The target is a bacterial polymerase beta nucleotidyltransferase domain-containing protein.

Target sequence (residues cited without a prefix): MKNIEDLKRFLISTFPEEEIILFGSRARGDASQHSDIDVAIRGKEKLKRALAEARFVIEESRLPYKVDLVDLSQAPYLETVIEKEGVVWH

Starting antibody Fv (heavy chain H:, light chain L:, each numbered sequentially): VH: QVQLVQSGAEVKKPGASVKVSCKASGYDFEFDSSHWVRQAPGQGLEWMGNIYPLFDVTNYAEKFKNRVTMTRDTSISTAYMELSRLRSDDTAVYYCARARGMLILEYWGQGTLVTVSS VL: DIVMTQSPLSLPVTPGEPASISCRSSQNSDDDDSDGSVEWYLQKPGQSPQLLIYKDSERASGVPDRFSGSGSGTDFTLKISRVEAEDVGVYYCFQSLDGRYTFGQGTKVEIK

Predicted complex (target, then binder):
């Protein structure tokens, strides 16, 4: 994986029934070249296996960014952040 | 429609290698994982490993990790599984499968019989 | 390693009667409660496996509603409310956890 567009397409394939939302500095437009990529997954239950697998593949891909995948059901406090700055990928 | 078409049956001698192909159509091959599962005659299903084509990331079952290589050619939407140093107990039907959401083996190839005999 | 243990391994049934197949994961729950889920595959005689149930209870496309799945933790169940002759074959549960992917041994369902 070379870039953020490949990451986005990978995540859409991995979470085909879930919403995928970019947030954080890259969503706000104030990211530096080295900023993390923060992505929220909003879906039904039973995401642990898919999230673990996605994190493994991203780490093994040697993508030159740190990617933080967040299950919104485990982090409801982020809903206000998502509403303010979220960019819907899916 | 999603289709997975595998290469034909093979007969090999012990010590040889076999490379089975799995040509995909009807989906975006690069972004879905491909899994390999085998079934010895009269036995159950045995997961061998998978590949994520976009990243060329592989994950092998411990039993096979020293003998199996999974590759892909994204230009022709084809996954490959190569098993080396074949033994008679590697005689099996070898399946490829395309996963939905990485984990759900929704579409399966027709299987490839590999027979290892002296 | 995950071990998926199915019970029974052989299930002779009379058409029209219910059938139930259980699957237990040996998964090490050092990670707290597991929201793990399983898939169920059917392999009819002479055919490739086909997806039957995913995420414990969701029927794959074209699967009749006489098939239902349930489960939580390490224990999972597939039920057939009224077995038909076309339901014969070997049923496999399947789980992934921490990059490990494991089929159960299979349950052969046949008409007696």

All structures and outcomes here are computed, with no affinity measurements behind them.

## Variant 1

H:Y52V/H:F55Y/H:V57R edits CDR-H2, where H:Y52 hydrogen-bonds to E53 and lies against V57, H:F55 contacts M1, F10, V57 and S61, and H:V57 meets E60. The modelled interface deteriorates. H:R57 gains a salt bridge to E60, but H:V52 only grazes V57, H:Y55 leaves F10, and both H:Y52 and L:Y101 hydrogen bonds to E53 vanish. These losses probably outweigh the new charge pair.

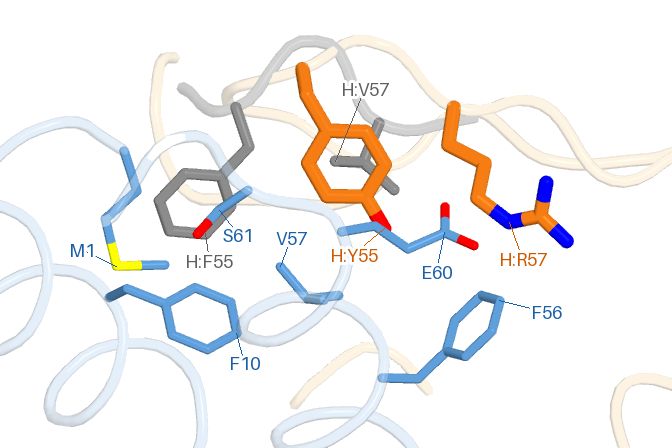
H:F55Y and H:V57R with M1, F10, F56, V57, E60 and S61; close-ups show old side chains gray, new ones orange and target residues blue. Dashes in these pictures mark polar contacts in a single prediction; only those that persist from model to model count as bonds in the text.

## Variant 2

In L:V38Q/L:S96E, L:V38 has no steady target contact and L:S96 brushes R49. The result is a poorer modelled interface. L:Q38 still reaches nothing, L:E96 sits near E53, and L:S37 loses a hydrogen bond to R49. Repulsion between the glutamates is a plausible cause.

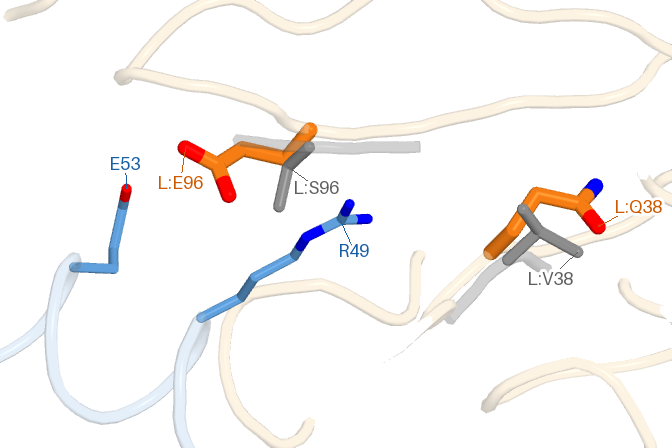
L:S96E and L:V38Q with R49 and E53.

## Variant 3

H:Y52L/L:Y54T/L:K55R replaces the tyrosine bonded to E53, a framework tyrosine grazing E17, and a CDR-L2 lysine salt-bridged to E17 and E18. The modelled interface worsens. H:L52 shifts to F56, L:T54 loses touch, and L:R55 retains the E18 bridge and contacts K46. H:F55 also leaves F10 and V57, so poorer hydrophobic packing may contribute.

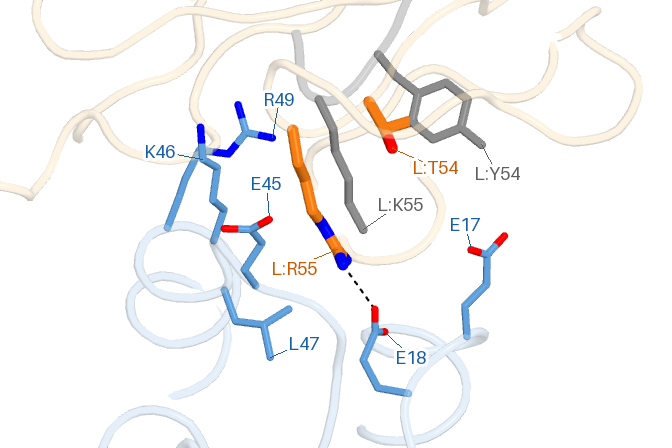
L:K55R and L:Y54T with E17, E18, E45, K46, L47 and R49.

## Variant 4

H:R100H/H:M102F alters CDR-H3, where H:R100 pairs with E17 and H:M102 nestles among F10, T14, E53, A54 and V57. The modelled interface holds level, and the working design stays. H:H100 drops the salt bridge and H:F102 keeps only T14, E53 and A54. Extra contacts from H:F55 and H:V57 may compensate.

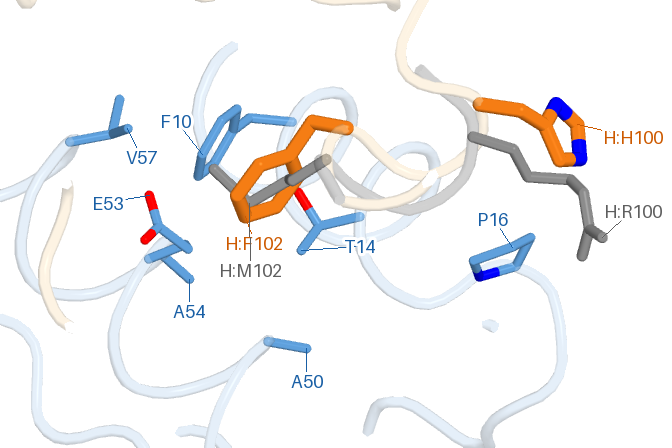
H:M102F and H:R100H with F10, T14, P16, A50, E53, A54 and V57.

## Variant 5

Before L:D31Q/L:S37E/L:K55N, L:D31 skims K48, L:S37 hydrogen-bonds to R49, and L:K55 pairs with E17 and E18. Little changes in the quality of the modelled interface, and the edits are dropped. L:Q31 has no steady partner, while L:E37 forms a salt bridge to R49 and L:N55 hydrogen-bonds to it. These gains seem to offset the lost bridges to E17 and E18, including that of H:R100.

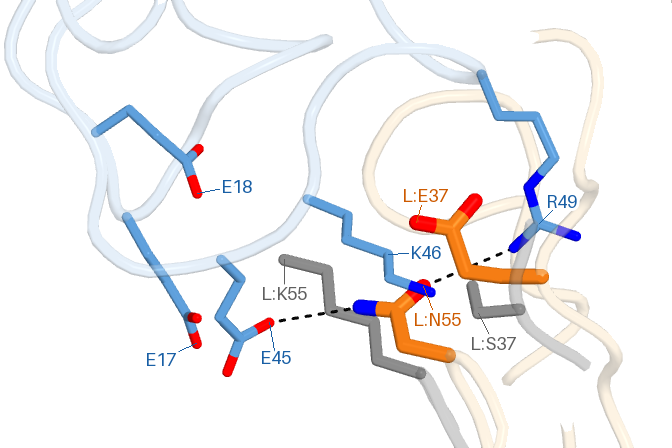
L:K55N and L:S37E with E17, E18, E45, K46 and R49.

## Variant 6

H:M102Y/L:K55Y puts tyrosines in place of the methionine between the target helices and the lysine paired with E17 and E18. The modelled interface deteriorates. H:Y102 keeps the methionine's partners and adds A50, but L:Y55 forms no salt bridge, and H:F31 loses its backbone hydrogen bond to S13. The bulkier ring may displace neighbouring loops.

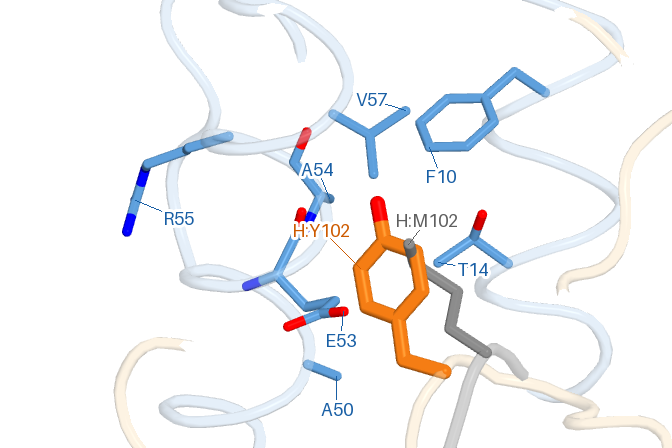
H:M102Y with F10, T14, A50, E53, A54, R55 and V57.

## Variant 7

H:Y52F/L:S37Y removes the hydroxyl bonded to E53 and enlarges the serine bonded to R49. A weaker modelled interface follows. H:F52 rests against F56 and V57, and L:Y37 against K46 and R49, keeping the backbone bond. Both side-chain hydrogen bonds are gone, which the added packing apparently cannot repay.

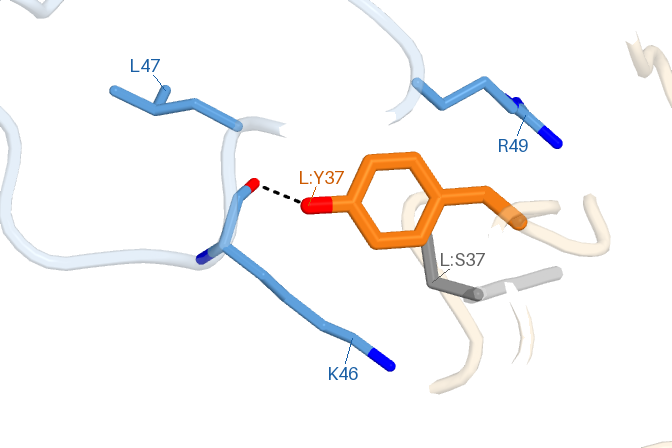
L:S37Y with K46, L47 and R49.

## Variant 8

H:Y52I/H:F55Y changes both CDR-H2 aromatics, which flank V57 and reach E53 and F10 respectively. The modelled interface comes out worse. The binder cannot be placed with confidence, so no new contacts are available to explain the result.

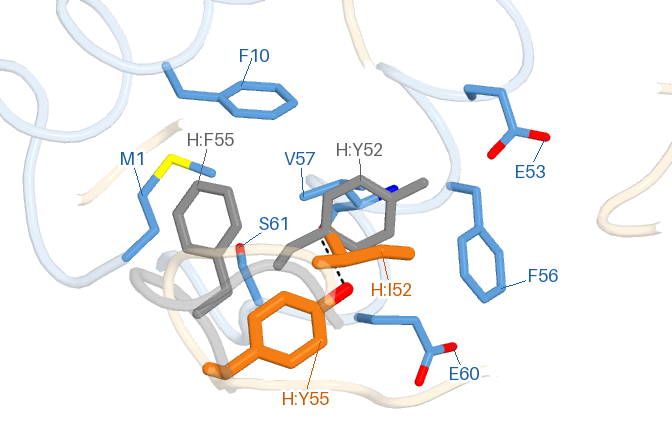
H:F55Y and H:Y52I with M1, F10, E53, F56, V57, E60 and S61.

## Variant 9

In H:D32H/L:G99M, H:D32 hydrogen-bonds to S13 and L:G99, in CDR-L3, hardly reaches E53. The modelled interface improves, and this becomes the working design. H:H32 only brushes S13, whereas L:M99 lies against E53 and F56. Covering that aromatic surface with a flexible, nonpolar side chain is the likelier benefit, though neither edit is tested alone.

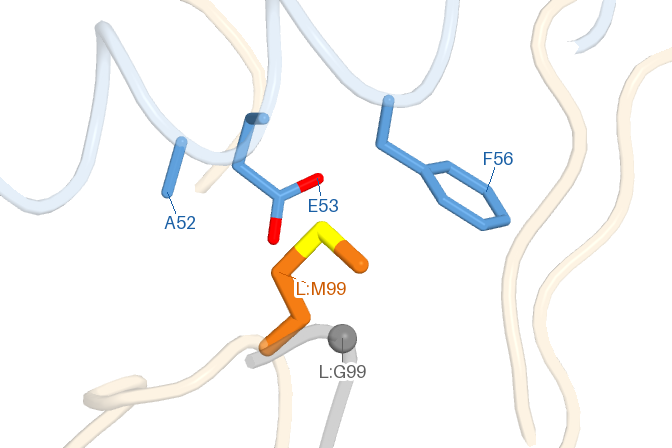
L:G99M with A52, E53 and F56.

## Variant 10

H:D28Y/H:Y52F/L:S37G starts from a model in which H:D28 pairs with R9, H:Y52 contacts F10 and V57 and hydrogen-bonds to S13, and L:S37 bonds to R49. The modelled interface deteriorates. H:Y28 finds no partner, H:F52 keeps only its packing, and L:G37 only its backbone bond. Each edit removes a polar interaction, and any could be responsible.

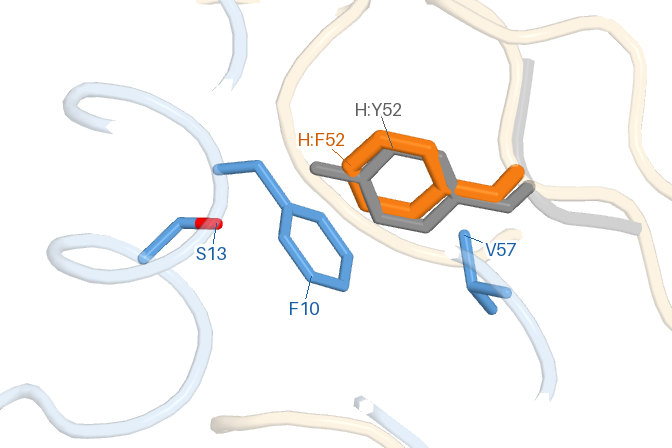
H:Y52F with F10, S13 and V57.

## Variant 11

H:R100K/L:Y101N edits the arginine paired with E17 and the tyrosine hydrogen-bonded to E53. Here the modelled interface loses ground. H:K100 preserves the salt bridge, but L:N101 makes no steady contact, suggesting that asparagine is too short to reach E53.

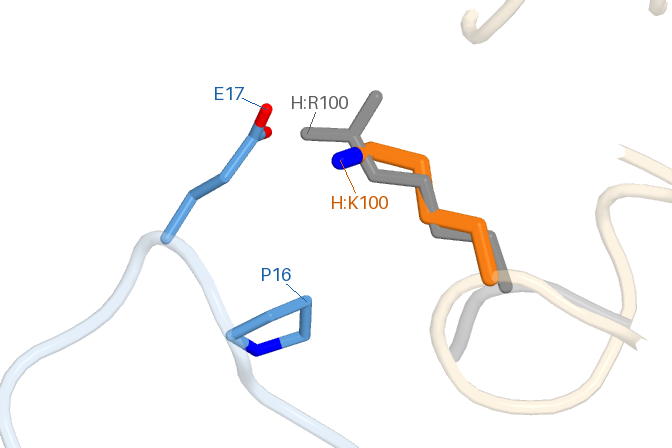
H:R100K with P16 and E17.

## Variant 12

Ahead of H:G101P/H:L103Y, H:G101 skims S13, T14 and P16, and H:L103 leans on R49. The modelled interface worsens. H:P101 contacts T14 and H:Y103 adds A50, yet H:R100 and L:Y54 lose their bonds to E17, and H:M102 leaves V57. A stiffer, bulkier CDR-H3 may seat less well.

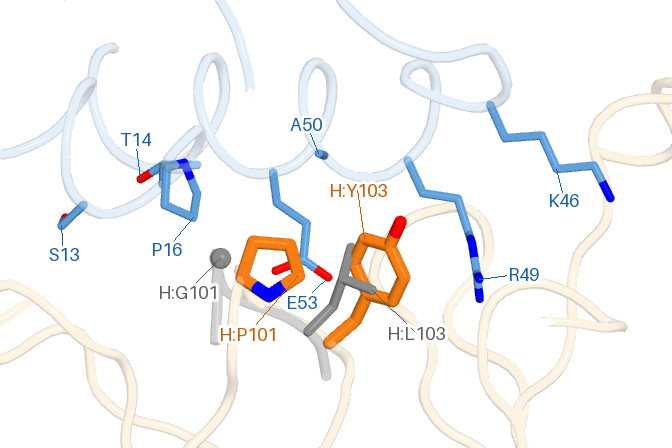
H:L103Y and H:G101P with S13, T14, P16, K46, R49, A50 and E53.

## Variant 13

H:F55Y/L:D56W/L:L97Y replaces the phenylalanine against F10, V57 and S61, an aspartate paired with K46, and a leucine grazing R49. The modelled interface deteriorates sharply. H:Y55 leaves F10 and V57 and hydrogen-bonds to the backbone of M1 and K2. L:W56 touches K46 without a salt bridge, and L:Y97 reaches nothing. The new hydroxyl may draw the ring off its hydrophobic patch, compounding the lost charge pair.

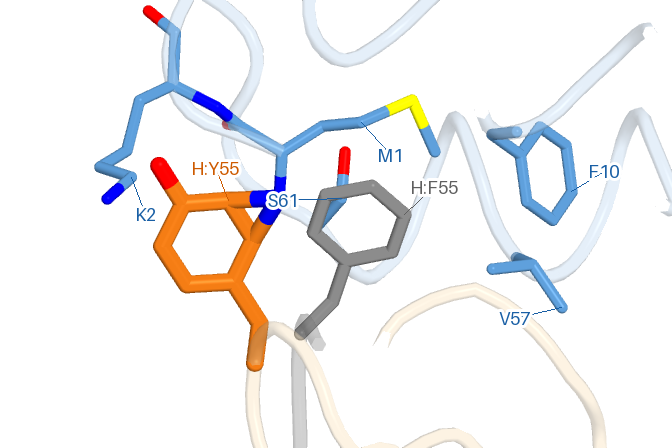
H:F55Y with M1, K2, F10, V57 and S61.

## Variant 14

For H:F31P/H:M102I, H:F31 contacts R9 and F10 with a backbone hydrogen bond to S13, and H:M102 meets T14, E53 and V57. A better modelled interface results, and both edits join the working design. H:P31 keeps the backbone bond and lies against R9 and S13, while H:I102 contacts T14, A50, E53 and A54. H:E30 gains a bridge to R9 and H:Y52 regains its E53 bond. More compact side chains may let the loops settle better.

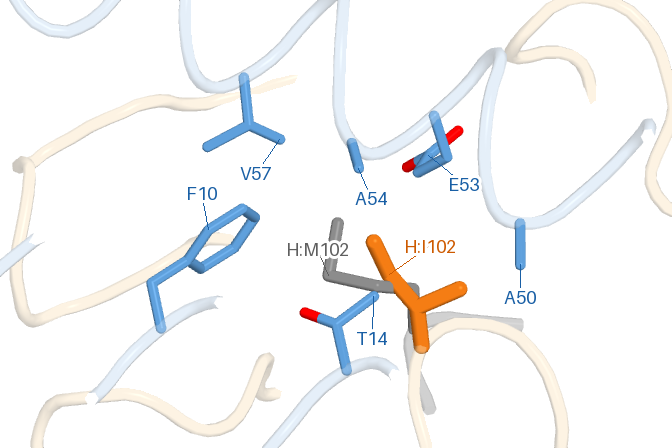
H:M102I with F10, T14, A50, E53, A54 and V57.

## Variant 15

H:L54I/H:I102A/L:Y101R changes a leucine against D6, R9 and F10, the isoleucine between the helices, and the tyrosine bonded to E53. The modelled interface improves, and the working design takes all three edits. H:I54 keeps D6 and R9, H:A102 touches only E53, and H:F55 returns to V57. L:R101 forms a salt bridge with E53, a plausible source of the gain, although it is not isolated.

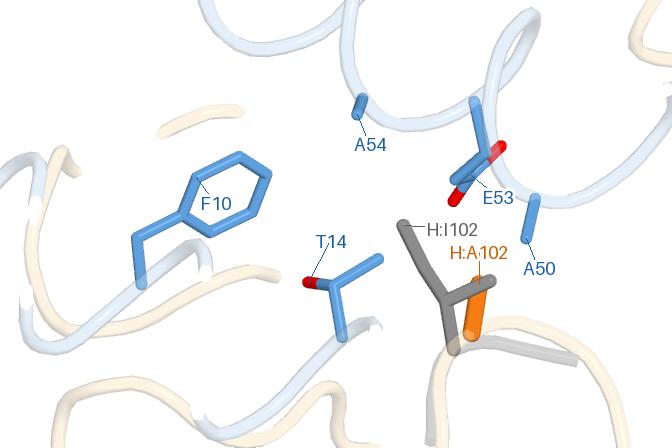
H:I102A with F10, T14, A50, E53 and A54.

## Variant 16

H:D28E/L:S57D lengthens the acid paired with R9 and charges a serine that brushes K46. The modelled interface is essentially unchanged in quality, so the working design stands. H:E28 keeps the R9 bridge and L:D57 adds one to K46, while H:F55 slips off V57. An exposed salt bridge may be worth little in competition with water.

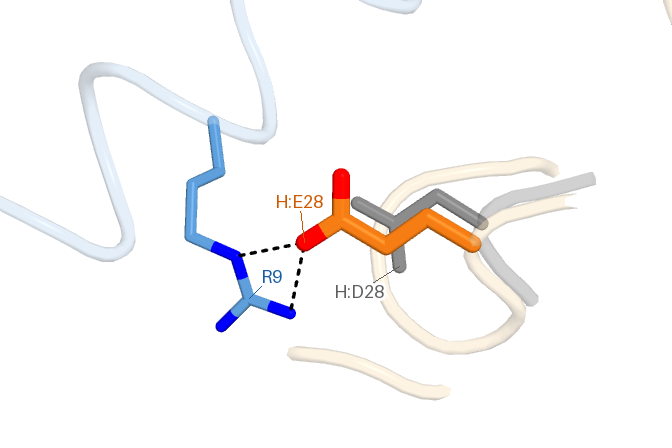
H:D28E with R9.

## Variant 17

In H:G101Q/L:K55S/L:R101G, H:G101 skims S13, T14 and P16, L:K55 now contacts K46 and makes a backbone hydrogen bond to it, and L:R101 pairs with E53. The modelled interface deteriorates. H:Q101 bonds to the T14 backbone and L:S55 to R49, but L:G101 has no partner. Losing the E53 salt bridge is a likely cost, echoing variant 11.

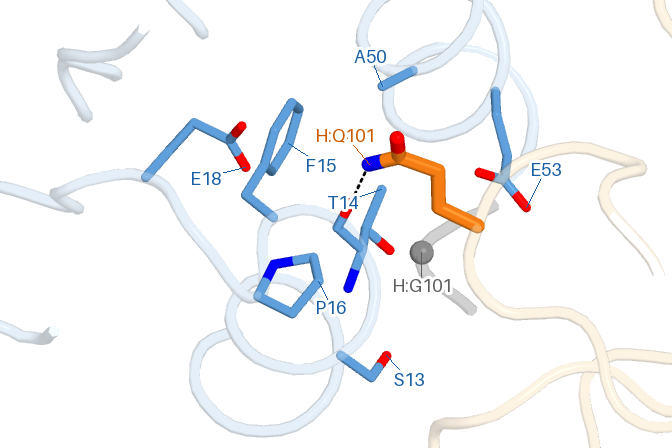
H:G101Q with S13, T14, F15, P16, E18, A50 and E53.

## Final design

The best design is variant 15, carrying H:F31P/H:D32H/H:L54I/H:M102A/L:G99M/L:Y101R. Its modelled interface is confidently placed and far better than the starting one.

Final sequence: VH: QVQLVQSGAEVKKPGASVKVSCKASGYDFEPHSSHWVRQAPGQGLEWMGNIYPIFDVTNYAEKFKNRVTMTRDTSISTAYMELSRLRSDDTAVYYCARARGALILEYWGQGTLVTVSS VL: DIVMTQSPLSLPVTPGEPASISCRSSQNSDDDDSDGSVEWYLQKPGQSPQLLIYKDSERASGVPDRFSGSGSGTDFTLKISRVEAEDVGVYYCFQSLDMRRTFGQGTKVEIK

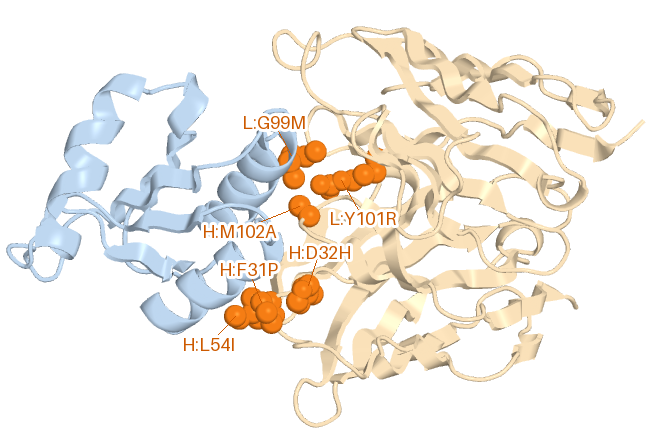
The final complex, with the target pale blue, the binder pale orange and side chains that differ from the start as orange spheres.

## What the target wants

The predictions favor a binder spanning the helices that carry R9, F10 and S13 on one side and E53, F56 and V57 on the other. Since every variant combines edits, preferences at single positions remain inferences.

Around E53, they favor tyrosine at H:52 and a long hydrogen-bond donor, preferably arginine, at L:101. The hydrophobic surface suits phenylalanine at H:55, against F10 and V57, and methionine at L:99, against F56. Compact residues suit H:31 and H:102, with glycine at H:101. At the edges, acids at H:28 and H:30 complement R9, and L:D35 hydrogen-bonds to the backbone from L47 to R49. H:R100 pairs with E17, though that bridge appears replaceable.

The predictions disfavor replacing H:Y52, adding a hydroxyl at H:55, shortening L:101, placing an acid near E53 at L:96, and crowding CDR-H3 with tyrosine. Extra peripheral salt bridges bring no clear predicted gain.